# Substitutions in an antibody Fv against trigger factor

The target was the FKBP-type PPIase domain of trigger factor from *Listeria monocytogenes* serotype 4b.

Target sequence: GDTVILDFEGFKDGVAFEGGQAENHSLELGSGQFIPGFEEKLVGLKAGDEADIELTFPEEYHAEDLAGQPVVFKVKLHEIKTKEVP

Starting Fv (VH and VL, each numbered sequentially): VH: EVQLVESGGGLVQPGRSLRLSCTASGFTFSRYGMSWVRQAPGKGLEWVAEIRSKYSSYHTEYAESVKGRFTISRDDSKSIVYLQMNSLRTEDTALYYCTRVQLLPIEGRFHLSYFFNVWGKGTTVTVSS VL: DIQMTQSPSSVSASVGDRVTITCRASQSDDIIVNWYQQKPGKAPKLLIYATDLLESGVPSRFSGSGSGTDFTLTISSLQPEDFASYFCQQTYSYPYTFGGGTKVEME

Predicted starting complex, target first:
């Protein structure tokens, strides 16, 4: 339910790949937008935290150069927006 | 604050050339693809050209209507994308927008998701005799 | 090239109405569609990306859906600020193509 504002940059074999980066991206936690495991590894981070998130793309991902490949996302979390009940 | 500011538009005769510039600020320019989209007066949107980031070796693509006449380029050190427009025709008359291309690895989609999430205000090109 | 046929070209509606705009792709293979709003004299603004995902800051009354060749943008309860033109866009393959647009105007 919470929304985070973050930067991320993805690397395969230590080399950045296009499609793996964003700045000040707004992501609602629990939405399932990103590849499996990405959102789960943001749990426990606080505003201002930086982290390396290690993931493997699904085997059936349509980008053949990424399908089944291990990658690292370098993440900087700027802000956590908690839903407020009116 | 993320901004794109276009310049270089004007009135030119058919067959002449113009060079548009788009200055980017507020984000790490070298990480993003950039695109030009145009809108003729009273008409819809037409994608014109794209130049991808250094991570895709600055690959370029063009709409068929401009291929061979227009050249998109970028200078990452200055955070500028250019559109060189040669052999201009009256049908090139439009408001030209610079856009930032966002590329996300969306789970469950079979392709990387591309969308234009930042737009400039545009610069007007009028081609008439 | 993938052509995007958008309908209707215009719709007259009142505040509170449900408005549905459709976009049809000339091909059916895993098309991804974005939706943009454009107000007179302004640049387009992204509303929906990847067919059904809401851009940050876009009100939840906007939604996208679609499969195969048919895609829709729905405004569940039209607000005064929603009177604008709307464009679909495919980004599945080059060249990226836009629909012809739909003008939503006050009845």
């Amino acid at each position: 339910g919470d929304t985070v504002i973050l930067d991320f940059e993805g690397f395969k074999d230590g080399v950045a790949f296009e499609g793996g980066q964003a700045e000040n991206h707004s992501l609602e936690l629990g939405s399932g937008q990103f590849i499996p495991g990405f959102e789960e590894k943001l749990v426990g981070l606080k505003a201002g935290d930086e982290a390396d998130i290690e993931l493997t793309f699904p085997e059936e991902y349509h980008a053949e150069d990424l399908a089944g490949q291990p990658v690292v996302f370098k993440v900087k979390l700027h802000e956590i927006k908690t839903k407020e009940v009116p | 604050e993320v901004q794109l500011v276009e310049s270089g538009g004007g009135l030119v005769q058919p067959g002449r050339s113009l060079r548009l510039s788009c200055t980017a600020s507020g984000f790490t320019f070298s990480r993003y693809g950039m695109s030009w989209v145009r809108q003729a007066p009273g008409k819809g949107l037409e994608w014109v050209a794209e130049i991808r980031s250094k991570y895709s070796s600055y690959h370029t693509e063009y709409a068929e209507s401009v291929k061979g006449r227009f050249t998109i380029s970028r200078d990452d050190s200055k955070s500028i994308v250019y559109l060189q427009m040669n052999s201009l025709r009256t049908e090139d008359t439009a408001l030209y927008y610079c856009t930032r291309v966002q590329l996300l690895p969306i789970e469950g989609r079979f392709h990387l998701s591309y969308f234009f999430n930042v737009w400039g205000k545009g610069t007007t090109v009028t081609v008439s005799s | 090239d993938i052509q995007m046929t958008q309908s209707p070209s215009s719709v007259s509606a009142s505040v509170g109405d449900r408005v549905t705009i459709t976009c049809r792709a000339s091909q059916s293979d895993d098309i991804i569609v974005n939706w943009y709003q454009q107000k007179p004299g302004k640049a387009p603004k992204l509303l929906i990306y990847a067919t059904d995902l809401l851009e940050s800051g876009v009100p939840s009354r906007f939604s996208g859906s679609g499969s195969g060749t048919d895609f829709t943008l729905t405004i569940s309860s039209l607000q005064p600020e929603d009177f604008a033109s709307y464009f679909c866009q495919q980004t599945y393959s080059y060249p990226y193509t836009f629909g012809g647009g739909t003008k939503v105007e006050m009845e």

No binder described here was made or assayed; all structures and binding effects are predictions.

## CDR-H3

The first candidate changed VH histidine 111, which lay against target His62, to arginine. The predicted binding call was a gain, and it became the running best. Arg111 kept that contact and hydrogen-bonded to target His62 and, through its backbone, to target Tyr61. VH Ile106 and Phe110 also engaged Tyr61, suggesting a better-seated loop, although VL Tyr49 lost its hydrogen bond to target Gln33.

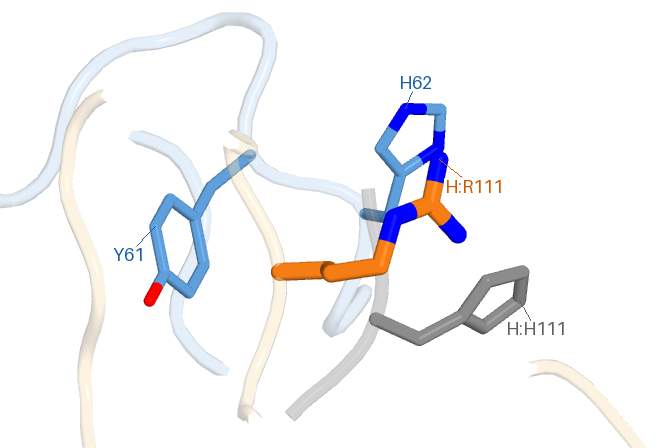
VH histidine 111 (gray) to arginine (orange), with target Tyr61 and His62 (blue). Each close-up shows one of several predicted models, with close polar atoms joined by dashes; a bond that most other predictions lack is treated as absent in the text.

VH leucine 104, in contact with target His25, was changed to serine. The computed annotation was strongly affinity-reducing. The complex could not be modelled reliably, but a small polar side chain probably cannot replace leucine's nonpolar bulk.

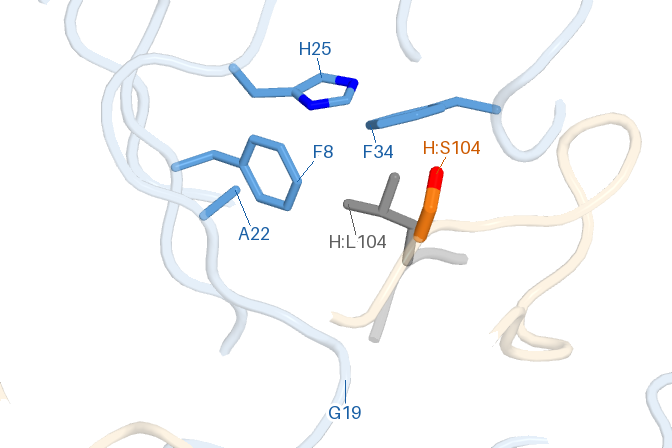
VH leucine 104 to serine, overlaid on the earlier pose, with target Phe8, His25 and Phe34.

VH phenylalanine 110 was changed to asparagine. Phe110 had rested against target Pro58, Glu60 and Tyr61 and shared a backbone hydrogen bond with target His62. There was reason to expect weaker binding. Asn110 touched only His62, suggesting that the ring's contacts mattered.

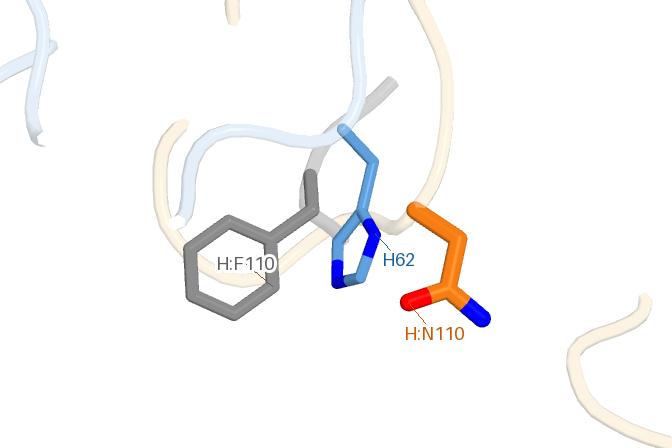
VH phenylalanine 110 to asparagine, with target His62 and the earlier binder overlaid on the new pose.

The same phenylalanine was next changed to isoleucine. In predicted binding, this variant was impaired. Ile110 touched target His62 and kept the backbone bond but lacked the ring's contacts, while VH Ile106 and Arg111 lost their bonds to target Tyr61. Hydrophobicity alone appeared insufficient.

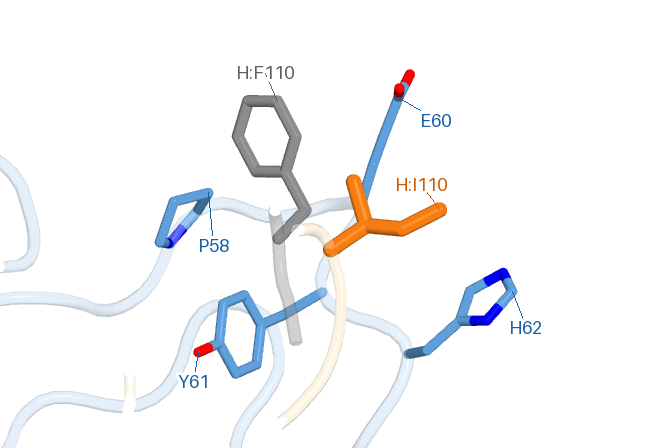
VH phenylalanine 110 to isoleucine, with target Pro58, Glu60, Tyr61 and His62.

## CDR-H2 and the CDR-H3 contact with target His62

VH serine 56, which touched and hydrogen-bonded to target Glu18, was changed to glutamate. This candidate was predicted to bind less tightly than the running best. No dependable binding geometry emerged; repulsion between neighbouring carboxylates is a plausible cause.

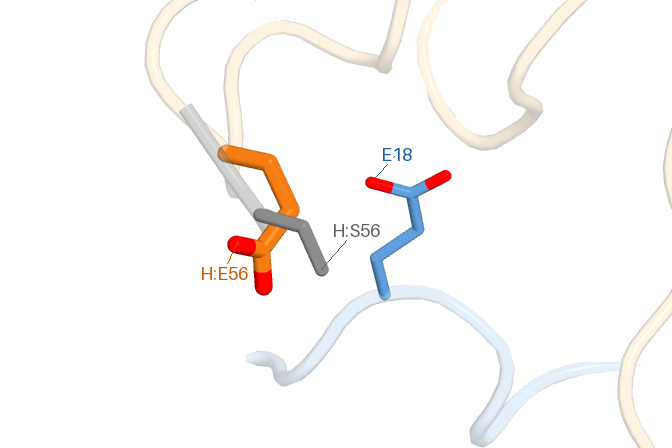
VH serine 56 to glutamate, with target Glu18.

VH tyrosine 55 was changed to arginine. Tyr55 had hydrogen-bonded to target Glu9 and lain across target Ala16, Phe17, Glu18 and Gln21. The complex was computed to be much less stable, and its arrangement was uncertain. Despite the nearby acidic residues, a flexible cation seemed a poor replacement for the phenol ring.

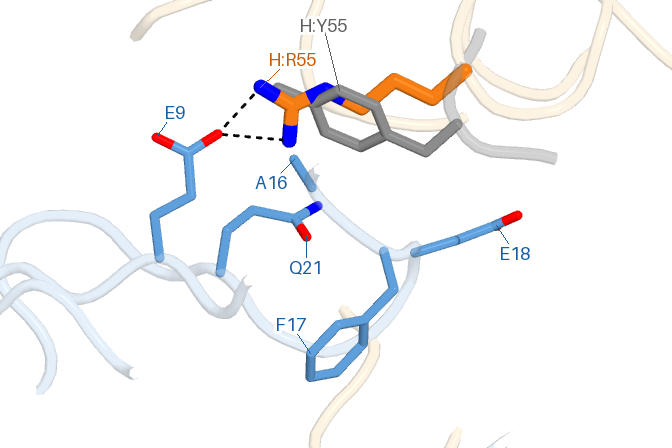
VH tyrosine 55 to arginine, with target Glu9, Ala16, Phe17, Glu18 and Gln21.

In CDR-H3, VH arginine 111, bonded to target Tyr61 and His62, was changed to asparagine. The predicted binding call was a loss. Asn111 still touched His62 but made neither hydrogen bond, perhaps because a shorter side chain seated the loop less well. VH Tyr55 also lost its bond to target Glu9.

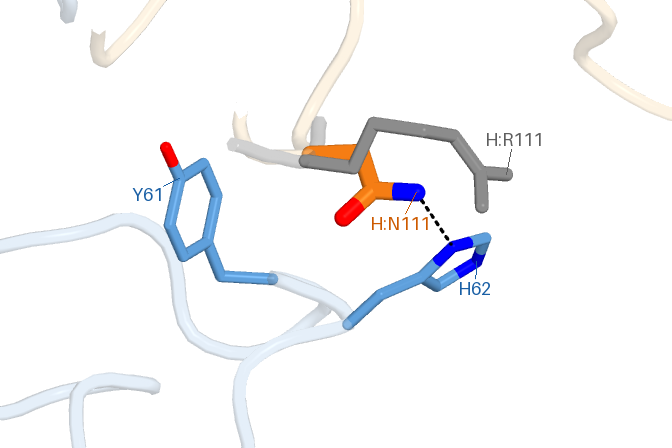
VH arginine 111 to asparagine, with target Tyr61 and His62.

Changing VH tyrosine 55 to phenylalanine removed the hydroxyl that bonded to target Glu9. The substitution was predicted to be affinity-reducing. The ring still met target Ala16, Phe17 and Glu18, but no longer Gln21, and VH Arg31 and Tyr32 lost polar interactions with target Glu23. The hydroxyl may help to position this whole patch.

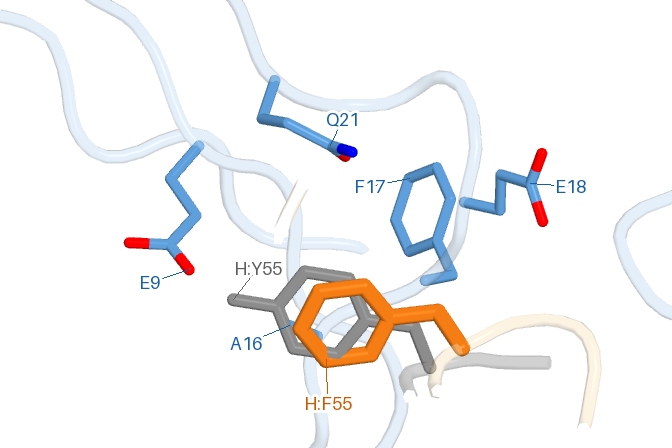
VH tyrosine 55 to phenylalanine, with target Glu9, Ala16, Phe17, Glu18 and Gln21.

## The base and contact face of CDR-H3

VH phenylalanine 116, which had no persistent target contact, was changed to methionine. There was reason to expect stronger binding, and the substitution joined Arg111 in the running best. Met116 made no lasting contact either, so the contacts did not explain the gain.

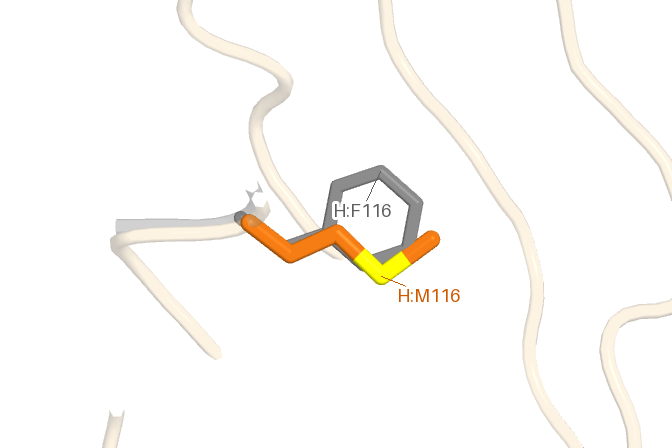
VH phenylalanine 116 to methionine, with no target residue near enough to show.

VH leucine 103, which lay against target Gly19, was changed to aspartate. Modelled binding was impaired. Asp103 only grazed target Gly19 and Gln21. Although some contacts formed elsewhere, VH Pro105 parted from target Phe57 and VH Ile106 lost its bond to target Tyr61. A carboxylate near target Glu18 was probably unfavorable.

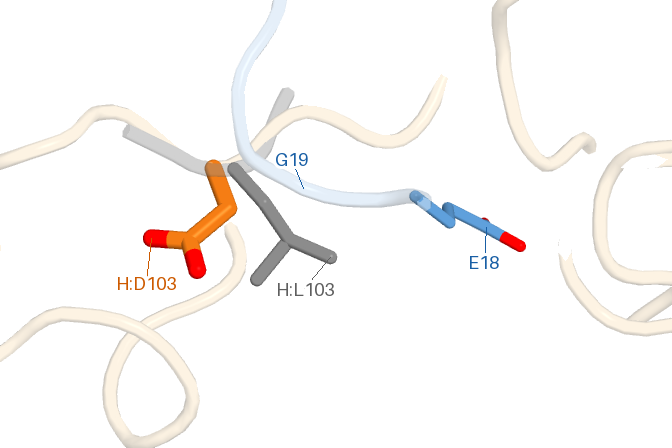
VH leucine 103 to aspartate, with target Glu18 and Gly19.

VH phenylalanine 110, still against target Pro58, Glu60 and Tyr61, was changed to histidine. This candidate was predicted to bind about as tightly as the running best and was not carried forward. His110 kept the Glu60 and Tyr61 contacts and the backbone bond to target His62. Taken with asparagine and isoleucine, this suggested a preference for a flat aromatic ring.

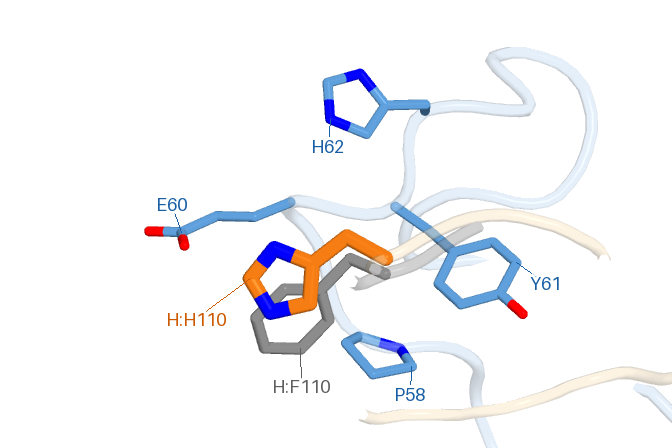
VH phenylalanine 110 to histidine, with target Pro58, Glu60, Tyr61 and His62.

VH glutamate 107 was changed to proline. Glu107 had touched target Ile35 and Pro36 and shared a backbone hydrogen bond with target Gln33. The modelled complex was less stable. Pro107 contacted target Gln33, Phe34 and Ile35 without that bond, plausibly because proline has no amide hydrogen to donate. The backbone bond between VH Pro105 and target Ile35 also disappeared.

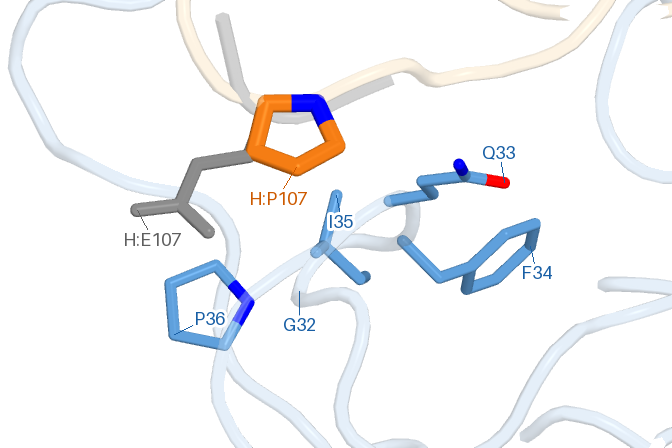
VH glutamate 107 to proline, with target Gly32 through Pro36.

VH leucine 103, beside target Gly19, was then changed to tyrosine. The computed binding call was a loss. Tyr103 touched both target Glu18 and Gly19, so the contacts offered no clear explanation. Given the aspartate result, the site may suit a moderately sized nonpolar residue.

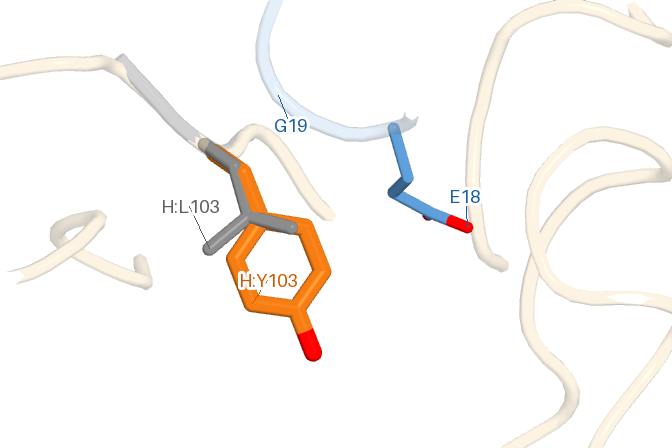
VH leucine 103 to tyrosine, with target Glu18 and Gly19.

## CDR-H2 and CDR-H1

VH tyrosine 55, with its bond to target Glu9 and its ring against the loop around target Phe17, was changed to serine. The predicted annotation was affinity-reducing. Ser55 made only marginal contact with target Ala16, Phe17 and Glu18. The substitutions here together implied that both ring and hydroxyl contributed.

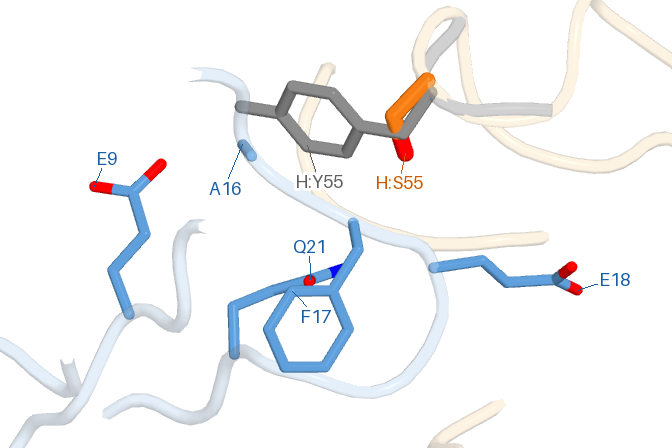
VH tyrosine 55 to serine, with target Glu9, Ala16, Phe17, Glu18 and Gln21.

In CDR-H1, VH phenylalanine 27, which only brushed target Glu23, was changed to valine. Binding was expected to be neither appreciably stronger nor weaker, and the running best was retained. Val27 was equally peripheral, which may explain the tolerance, although VH Thr28 and Tyr32 each lost a hydrogen bond to Glu23 and Tyr32 gained contact with target Gln21.

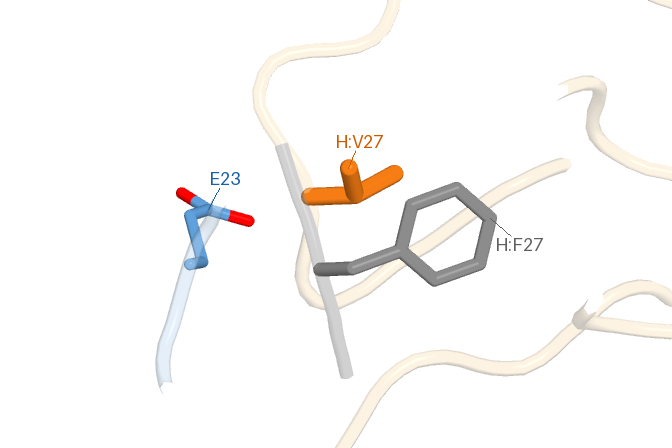
VH phenylalanine 27 to valine, with target Glu23.

## The C-terminal side of CDR-H3

VH serine 113, which did not consistently touch the target, was changed to alanine. Predicted binding was greatly improved, and this candidate became the running best. Ala113 likewise lacked a stable contact, leaving the gain unexplained by the interface. An effect on loop conformation is possible.

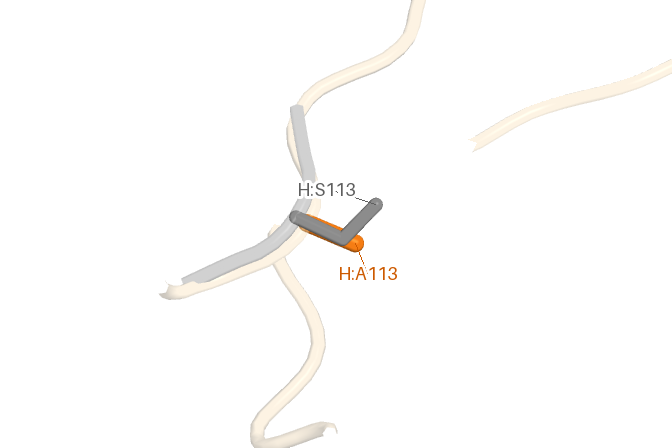
VH serine 113 to alanine, with no target residue near enough to show.

VH arginine 111, now resting against target His62 with its backbone bonded to target Tyr61, was changed to tyrosine. The complex was predicted to be far less stable. Tyr111 kept the backbone bond but lost His62. Amid some new contacts, VH Pro105 lost target Phe8 and Phe73 and its backbone bond to target Ile35, suggesting that the bulky ring shifted the loop.

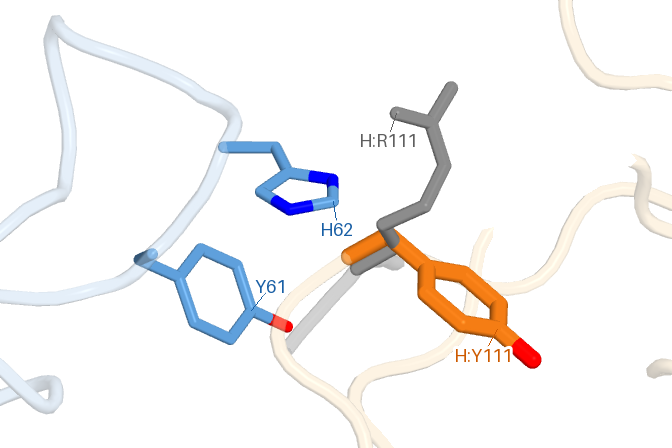
VH arginine 111 to tyrosine, with target Tyr61 and His62.

## The interface as a whole

The best design combined VH histidine 111 to arginine, serine 113 to alanine and phenylalanine 116 to methionine. It ranked far above the start in predicted binding, and its interface was modelled with confidence.

Final sequence: VH: EVQLVESGGGLVQPGRSLRLSCTASGFTFSRYGMSWVRQAPGKGLEWVAEIRSKYSSYHTEYAESVKGRFTISRDDSKSIVYLQMNSLRTEDTALYYCTRVQLLPIEGRFRLAYFMNVWGKGTTVTVSS VL: DIQMTQSPSSVSASVGDRVTITCRASQSDDIIVNWYQQKPGKAPKLLIYATDLLESGVPSRFSGSGSGTDFTLTISSLQPEDFASYFCQQTYSYPYTFGGGTKVEME

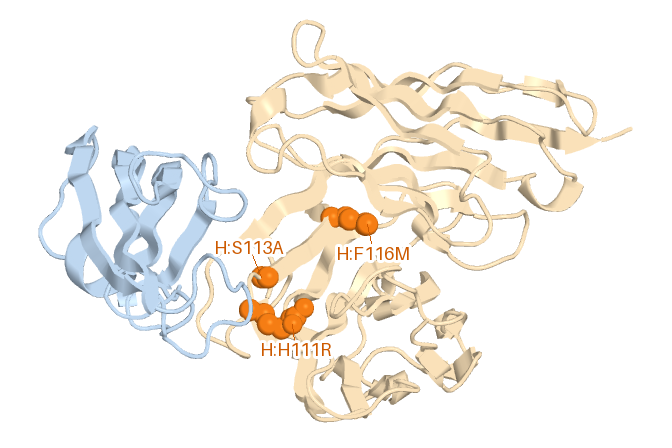
The final complex, with the target pale blue, the binder pale orange and the substituted side chains as orange spheres.

The predictions favor a binder whose CDR-H3 covers the target's aromatic surface. In the final model, VH Pro105, which was never varied, met target Phe8, Phe34, Phe57 and Phe73. Around it, the favored VH residues are leucines at 103 and 104, a residue at 107 able to bond to the backbone of target Gln33, phenylalanine or histidine at 110 against target Tyr61, and arginine at 111 beside target His62. Alanine at VH 113 and methionine at VH 116 are also favored, apparently indirectly.

At the target's acidic patch, the predictions favor hydrogen-bond donors: VH Tyr55 for target Glu9 and VH Ser56 for target Glu18, alongside the unvaried VH Arg31, which formed salt bridges with target Glu9 and Glu23. In VH, they disfavor acidic residues at 56 and 103, tyrosine at 103 or 111, serine at 104, proline at 107, asparagine at 111, and loss of the ring at 110 or of either ring or hydroxyl at 55.